# Fitting an antibody around a tryptophan loop

A tryptophan projects from a loop of the target, a DUF1801 domain-containing protein from Ideonella, and both chains of the starting antibody Fv gather around it. All structures and outcomes here come from a model and remain unverified predictions.

Target, possibly one domain of the full protein: MRAARSKALIRAWLDFLPPPQRPVAERVRQLVLEAVPALEESIRWGHLVLALDGGRPLLALATHKTGLHLRPLGRSEGADMGEPAERGLRLRHNEPLPEADILALVRTCAQDQASAVAPPPPRRP

Starting Fv: VH: EVQLLESGGGLVQPGGSLRLSCAASGFTSPSSDAMWVRQAPGKGLEWVSGIDLNIGITVYADSVKGRFTISRDNSKNTLYLQMNSLRAEDTAVYYCAYNDGATSSANGFDIWGQGTMVTVSS VL: DIQMTQSPSTLSASVGDRVTITCRASQSVVYLLAWYQQKPGKAPKLLIYKASNLQSGVPSRFSGSGSGTEFTLTISSLQPDDFATYYCQQSFFKPTFGQGTKVEIK

Predicted structure:
Amino acid sequence: MRAARSKALIRAWLDFLPPPQRPVAERVRQLVLEAVPALEESIRWGHLVLALDGGRPLLALATHKTGLHLRPLGRSEGADMGEPAERGLRLRHNEPLPEADILALVRTCAQDQASAVAPPPPRRP
Amino acid sequence: EVQLLESGGGLVQPGGSLRLSCAASGFTSPSSDAMWVRQAPGKGLEWVSGIDLNIGITVYADSVKGRFTISRDNSKNTLYLQMNSLRAEDTAVYYCAYNDGATSSANGFDIWGQGTMVTVSS
Amino acid sequence: DIQMTQSPSTLSASVGDRVTITCRASQSVVYLLAWYQQKPGKAPKLLIYKASNLQSGVPSRFSGSGSGTEFTLTISSLQPDDFATYYCQQSFFKPTFGQGTKVEIK
Repeated sequence: MRAARSKALIRAWLDFLPPPQRPVAERVRQLVLEAVPALEESIRWGHLVLALDGGRPLLALATHKTGLHLRPLGRSEGADMGEPAERGLRLRHNEPLPEADILALVRTCAQDQASAVAPPPPRRP
Repeated sequence: EVQLLESGGGLVQPGGSLRLSCAASGFTSPSSDAMWVRQAPGKGLEWVSGIDLNIGITVYADSVKGRFTISRDNSKNTLYLQMNSLRAEDTAVYYCAYNDGATSSANGFDIWGQGTMVTVSS
Repeated sequence: DIQMTQSPSTLSASVGDRVTITCRASQSVVYLLAWYQQKPGKAPKLLIYKASNLQSGVPSRFSGSGSGTEFTLTISSLQPDDFATYYCQQSFFKPTFGQGTKVEIK
């Protein structure tokens, strides 16, 4: 996707969010991109997906009726996974943003991507 | 050459359950996305559920969220739709569809099954 | 949810006519819009993806245009095989279809 089209798509995604969630999403994006500037953003099934150039997706930010969920996208099970909600962070607009936890999560995800020691059996489709 | 075959439809009472299957054959490479779409008799198309086959993101229409579950069995190359707490308004032909993917949201599904009928009737 | 409104709902046309179908979104879907054709008893067939890209194997008389909230499917010279129902679908967020446009022989 071209950079101009990608920026327009991300802006439209932010504008679609419930108004109370929009400032939360903006701040999360700011923190994550400051921590790992090489991350690129895309939209997959209404989720903001963050990945390193040429790498596997690291994080997804999704909207729910009560807030946003920022969760890791690991090497765990593929399409047949029912990922537990407790993986990642629930971010409500009426609570202080856990900035230190967000930064720790994104750094952990970036570190884990560099790890390809022995070829483990892939669990992704 | 590439075929999708839906199965598992039938007649069921309100409150009942069915599991639809979408068996894929003739594929030589994986798809990026799959979805279920339904069409009530004489009505238009309605998206039901979608899945990113690579990273496992699943999404549902509000009308089915909490009642339907989309999943895939990697070993059988088969897509499923588990339908619980069925209602009369769920009566429709159910199609599965696949695409070979793009870098953005699922757009343009070029491979479709022929559909399986689900009837929910008292 | 993003509502998709097609117009017209029904269209009568003759072979050789230029046909235009409009799809309007309740809010911007940028360029994430597809057009499908459906004949009775058959699965939908993809015509256009990402607003203006012609799917492989679709005749060149079909074209798509638009962005944001307004999109158009055009058939430059209607053929007998084109009498069908046409649906637009946005995939920017949770996908939604338009209500359909039935193209009938005049």

Antibody residues carry H: (heavy) or L: (light) and are numbered sequentially along each chain. Target residues have no prefix. The tryptophan is Trp45, and its neighbour Arg44 forms salt bridges with H:Asp33 and H:Asp52. The light chain lies against a helix running from Arg5 to Phe16.

## The helix face

The first variant combines H:p.Asn99Asp, L:p.Tyr31Asp and L:p.Phe92Leu, and predicted binding improves over the start. L:Tyr31 only packs against Arg5, whereas aspartate adds a salt bridge, plausibly useful with the positive L:Lys50 now nearby. L:Phe92 spans Leu9, Ala12, Trp13 and Phe16; the smaller leucine settles against Ala12 and Ile43 as the pose shifts. H:99 has no stable contact in either form. The credit cannot be divided, and all three are kept in the best design so far.

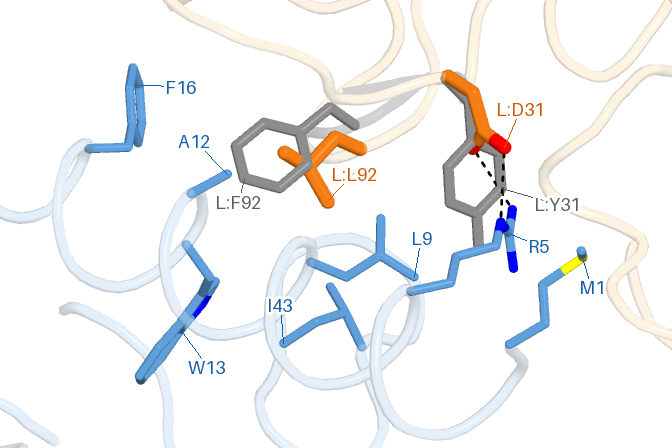
L:p.Phe92Leu and L:p.Tyr31Asp near Arg5, Ala12 and Ile43, with old side chains gray, new ones orange and target residues blue. In every panel, a dashed line is a polar contact in that particular model; some don't hold up in repeat predictions, and the text doesn't count them.

Upon H:p.Ile57Leu, L:p.Leu92Asp and L:p.Phe93Leu, the complex is predicted to form far less readily. The new leucines keep their predecessors' partners: His47 for H:57, Trp13 and Phe16 for L:93. L:Asp92 makes a backbone hydrogen bond with Gly46 but gives up packing on Ala12 and Ile43, and the pose moves. A charge in this hydrophobic patch is the likeliest problem, and the variant is dropped.

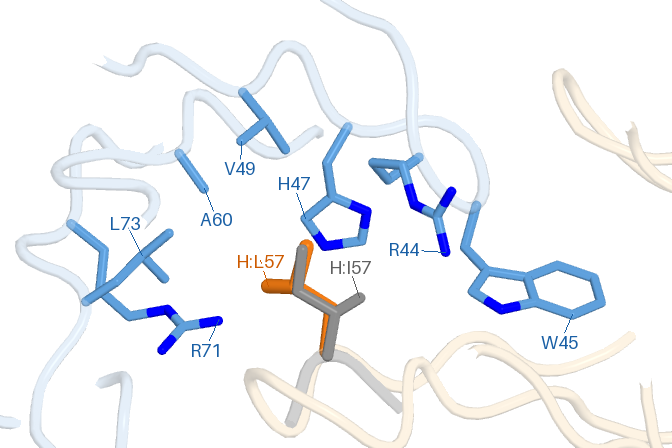
H:p.Ile57Leu beside His47, Val49 and Leu73.

## Either side of Trp45

Under H:p.Gly56Asn, modelled affinity hardly moves. Glycine only grazes Met81 and Gly82, while the asparagine variant shifts and makes a backbone hydrogen bond to Arg71. The bond brings no evident gain, so glycine stays.

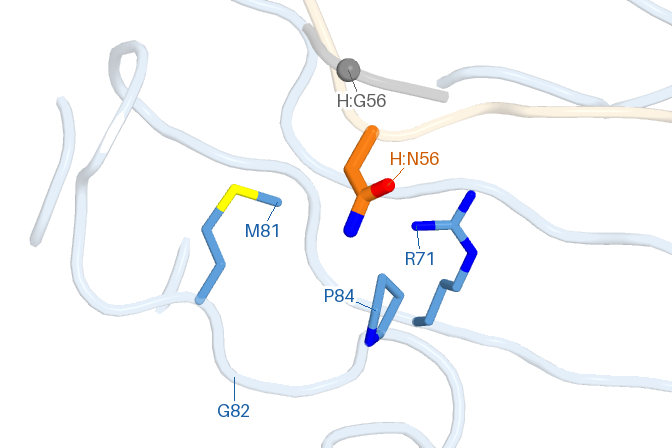
H:p.Gly56Asn near Arg71, Met81 and Gly82.

The variant with L:p.Asp31Asn and L:p.Phe93Ser is expected to bind much worse than the best design so far. Neutral asparagine loses the salt bridge and scarcely reaches Arg5. Serine retains contact with Phe16 but not Trp13, and L:Val30 leaves Ala8. This pair alone cannot show which loss matters, and it is set aside.

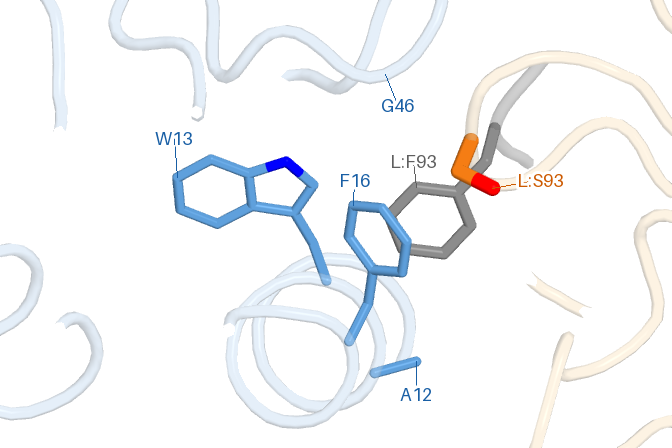
L:p.Phe93Ser near Trp13 and Phe16.

After H:p.Asp33Ser and H:p.Ile55Leu, predicted binding improves. H:Ile55 touches only Pro57, but leucine, branching farther from the backbone, also reaches Arg44 and Val49. H:Ser33 replaces a salt bridge to Arg44 with a hydrogen bond and gives up aspartate's hydrogen bond to Trp45. In the shifted pose, H:Asp52 packs on Trp45 and L:Leu92 bonds to Gly46 through the backbone. Broader packing may outweigh the lost charge, though neither substitution is tested alone. Both are carried forward.

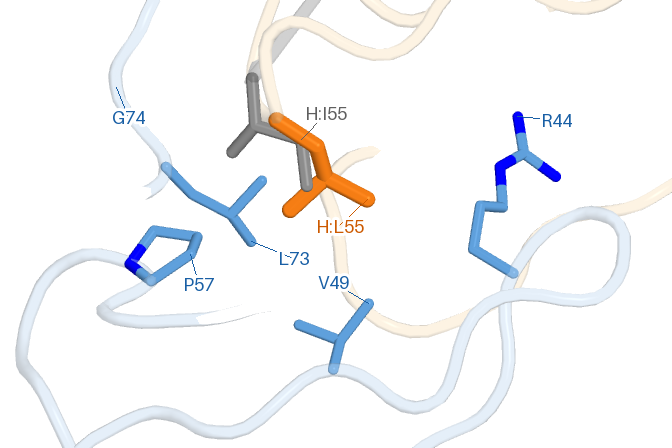
H:p.Ile55Leu against Arg44, Val49 and Pro57.

## The rim of the site

Upon H:p.Leu53Glu, the modelled complex forms about as readily. Leucine merely brushes Arg75, and glutamate brushes Arg75 and Ser76 without forming a salt bridge. Placing an acid near an arginine does not ensure pairing, and leucine remains.

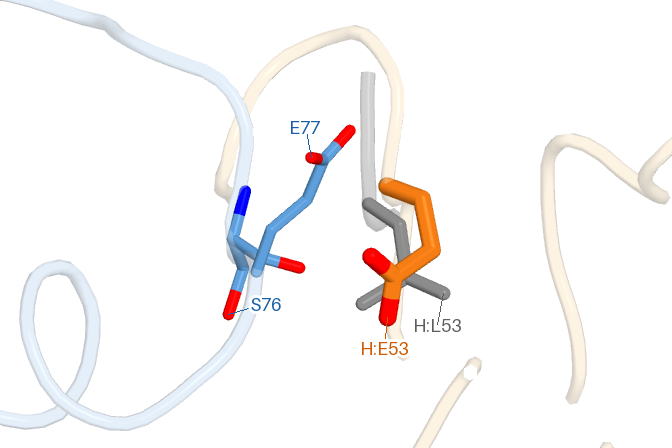
H:p.Leu53Glu beside Ser76 and Glu77.

Under H:p.Gly56Gln and L:p.Ser28Met, computed affinity stays essentially level. Glutamine keeps the backbone bond to Arg71 that glycine makes in the current pose, hydrogen bonds to the Gly74 backbone, and packs on Gly74 and Met81. Methionine rests on Ala12, which serine hardly reaches. Ordering these flexible side chains may cost what their contacts earn, and neither is retained.

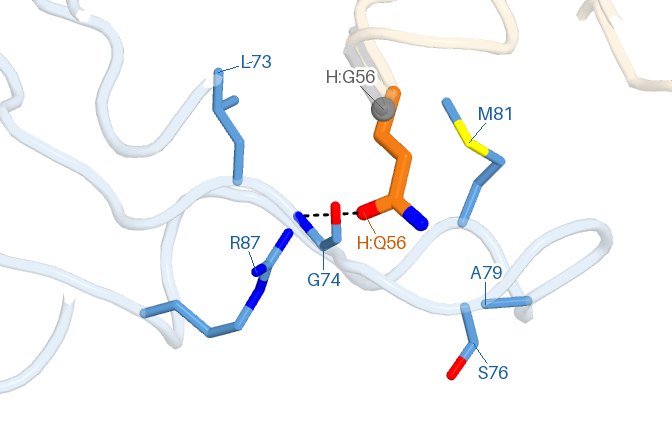
H:p.Gly56Gln near Leu73, Gly74 and Met81.

The variant with H:p.Ser31Glu, H:p.Ser33Gln and L:p.Gln27Tyr is predicted to bind about as well. H:31 loses its faint contact with Arg75. H:Gln33 exchanges serine's hydrogen bond to Arg44 for packing on Arg44 and Trp45, while H:Phe109 leaves Trp45. L:Tyr27 lies against Phe16 as glutamine does. The exchanges appear to balance, and the best design so far stands.

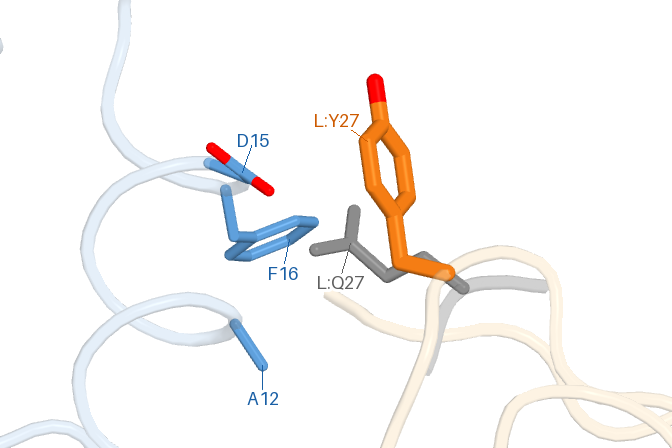
L:p.Gln27Tyr beside Ala12, Asp15 and Phe16.

After H:p.Gly56Asp and L:p.Asp31Asn, predicted binding deteriorates. H:Asp56 loses the backbone bond to Arg71 and gains no salt bridge. L:Asn31 again forfeits the salt bridge with Arg5. Both variants carrying it fare badly, which suggests that this charge matters, although H:Asp56 may share the blame. Neither substitution is kept.

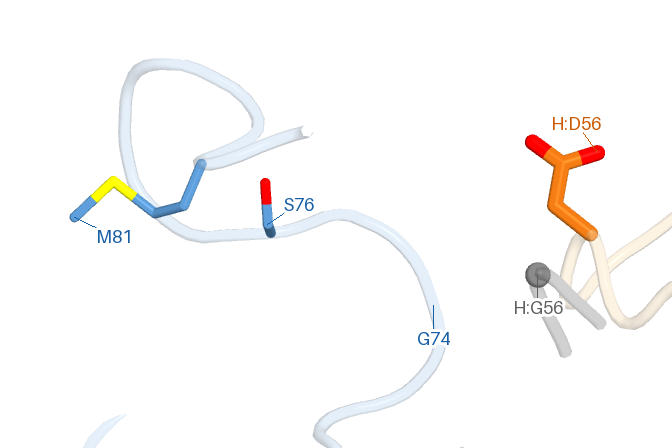
H:p.Gly56Asp near Gly74, Ser76 and Met81.

## CDR-L3 and the Arg75 loop

Upon L:p.Phe93Ser alone, the complex is predicted to form more readily. Serine again keeps Phe16 and releases Trp13, but now L:Leu92 gains packing on Ala12. Removing the ring may let its neighbour seat better. The earlier setback with this serine therefore probably reflects L:Asn31, although the heavy chain has also changed since. L:Ser93 joins the best design so far.

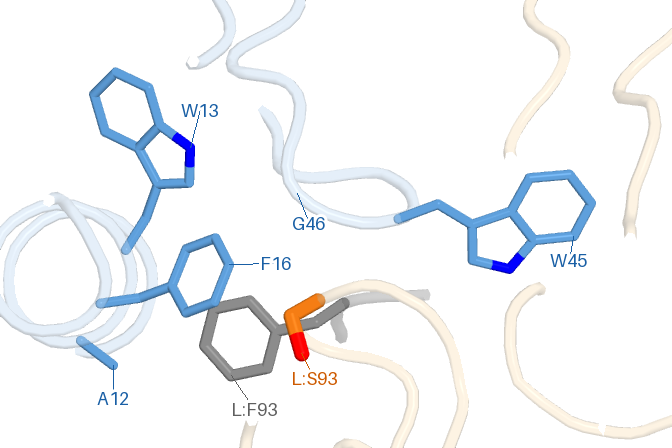
L:p.Phe93Ser near Ala12, Trp13 and Phe16.

Under H:p.Leu53Val, H:p.Asn54Asp and L:p.Leu92Ile, modelled affinity falls sharply. H:Val53 loses the backbone bond that leucine now makes with Ser76. H:Asp54 loses asparagine's hydrogen bond to Arg75, despite its complementary charge. L:Ile92 keeps Ala12 but loses Ile43 and the Gly46 bond. With contacts weakened on both chains, no single cause emerges, and the variant is discarded.

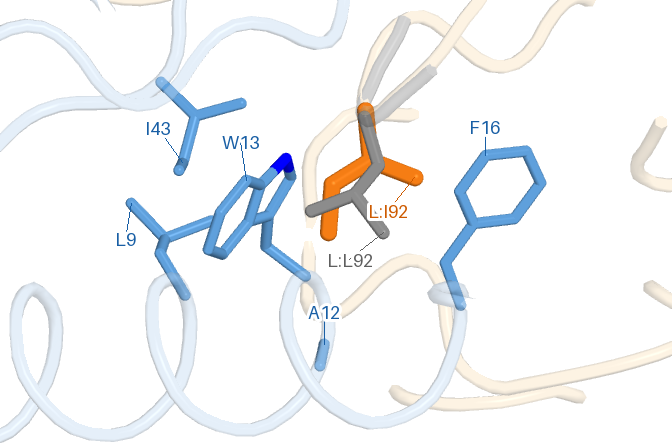
L:p.Leu92Ile near Ala12, Trp13 and Ile43.

The variant with H:p.Asn54Asp, L:p.Ser91Thr and L:p.Leu92Ile is also expected to bind far worse. H:Asp54 again loses Arg75, and L:Thr91 loses serine's slight touch on Trp45. L:Ile92 keeps the Gly46 bond but packs on neither Ala12 nor Ile43. Isoleucine's branch near the backbone may fit poorly here, but its effect cannot be separated from that of H:Asp54. None is adopted.

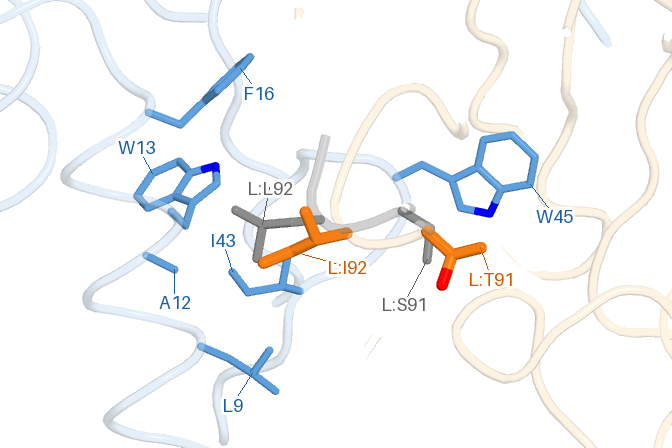
L:p.Leu92Ile and L:p.Ser91Thr near Ala12, Ile43 and Trp45.

## Around Arg123

After H:p.Ser32Gly and H:p.Gly101Asn, predicted binding remains comparable. Glycine removes serine's hydrogen bond to Arg123, while H:Asn101 turns a glancing contact with that arginine into packing. The H:Asn54 bond to Arg75 also disappears, so that bond alone seems unlikely to explain the two preceding drops. The pair is not kept.

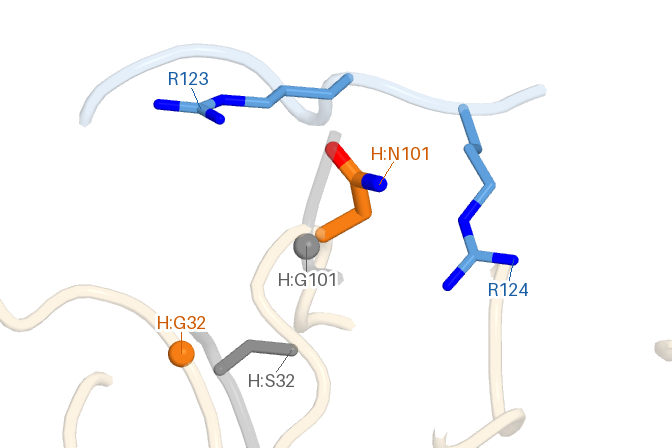
H:p.Gly101Asn and H:p.Ser32Gly beside Arg123 and Arg124.

Upon H:p.Pro30Ser, the modelled complex forms just about as readily. Proline only skims Arg123 and serine makes no lasting contact, so little seems at stake here. Proline stays.

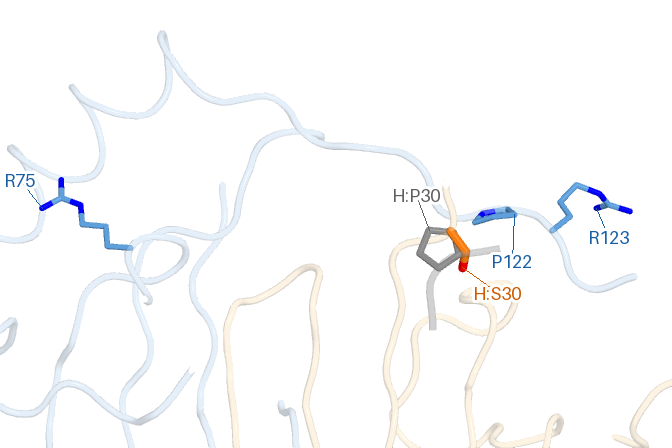
H:p.Pro30Ser near Arg75, Pro122 and Arg123.

## What the site asks for

The best design overall carries H:p.Asp33Ser, H:p.Ile55Leu, H:p.Asn99Asp, L:p.Tyr31Asp, L:p.Phe92Leu and L:p.Phe93Ser. It is predicted to bind far better than the start, with a confidently modelled interface.

Its sequences: VH: EVQLLESGGGLVQPGGSLRLSCAASGFTSPSSSAMWVRQAPGKGLEWVSGIDLNLGITVYADSVKGRFTISRDNSKNTLYLQMNSLRAEDTAVYYCAYDDGATSSANGFDIWGQGTMVTVSS VL: DIQMTQSPSTLSASVGDRVTITCRASQSVVDLLAWYQQKPGKAPKLLIYKASNLQSGVPSRFSGSGSGTEFTLTISSLQPDDFATYYCQQSLSKPTFGQGTKVEIK

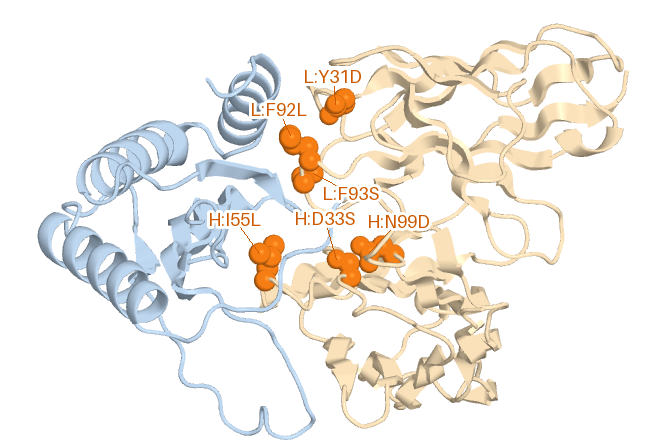
The whole final complex, with the target pale blue, the binder pale orange and side chains that differ from the start as orange spheres.

The predictions favor enclosing Trp45 with nonpolar side chains such as H:Val59, H:Phe109 and L:Pro95. Beside it, Arg44 takes an acid at H:52 and needs no second one at H:33, where serine serves. Leucine at H:55 covers Arg44, Val49 and Pro57. Along the helix, the favored arrangement is an acid at L:31 for Arg5, leucine at L:92 for Ala12 and Ile43, and a small serine at L:93 against Phe16.

The predictions argue against neutralizing L:31, placing aspartate or isoleucine at L:92, or placing aspartate at H:54 or H:56, though each is seen only alongside other substitutions. Extra contacts at the rim bring no clear predicted gain, so the target seems to reward close fit near Trp45 and along the helix more than a wider footprint.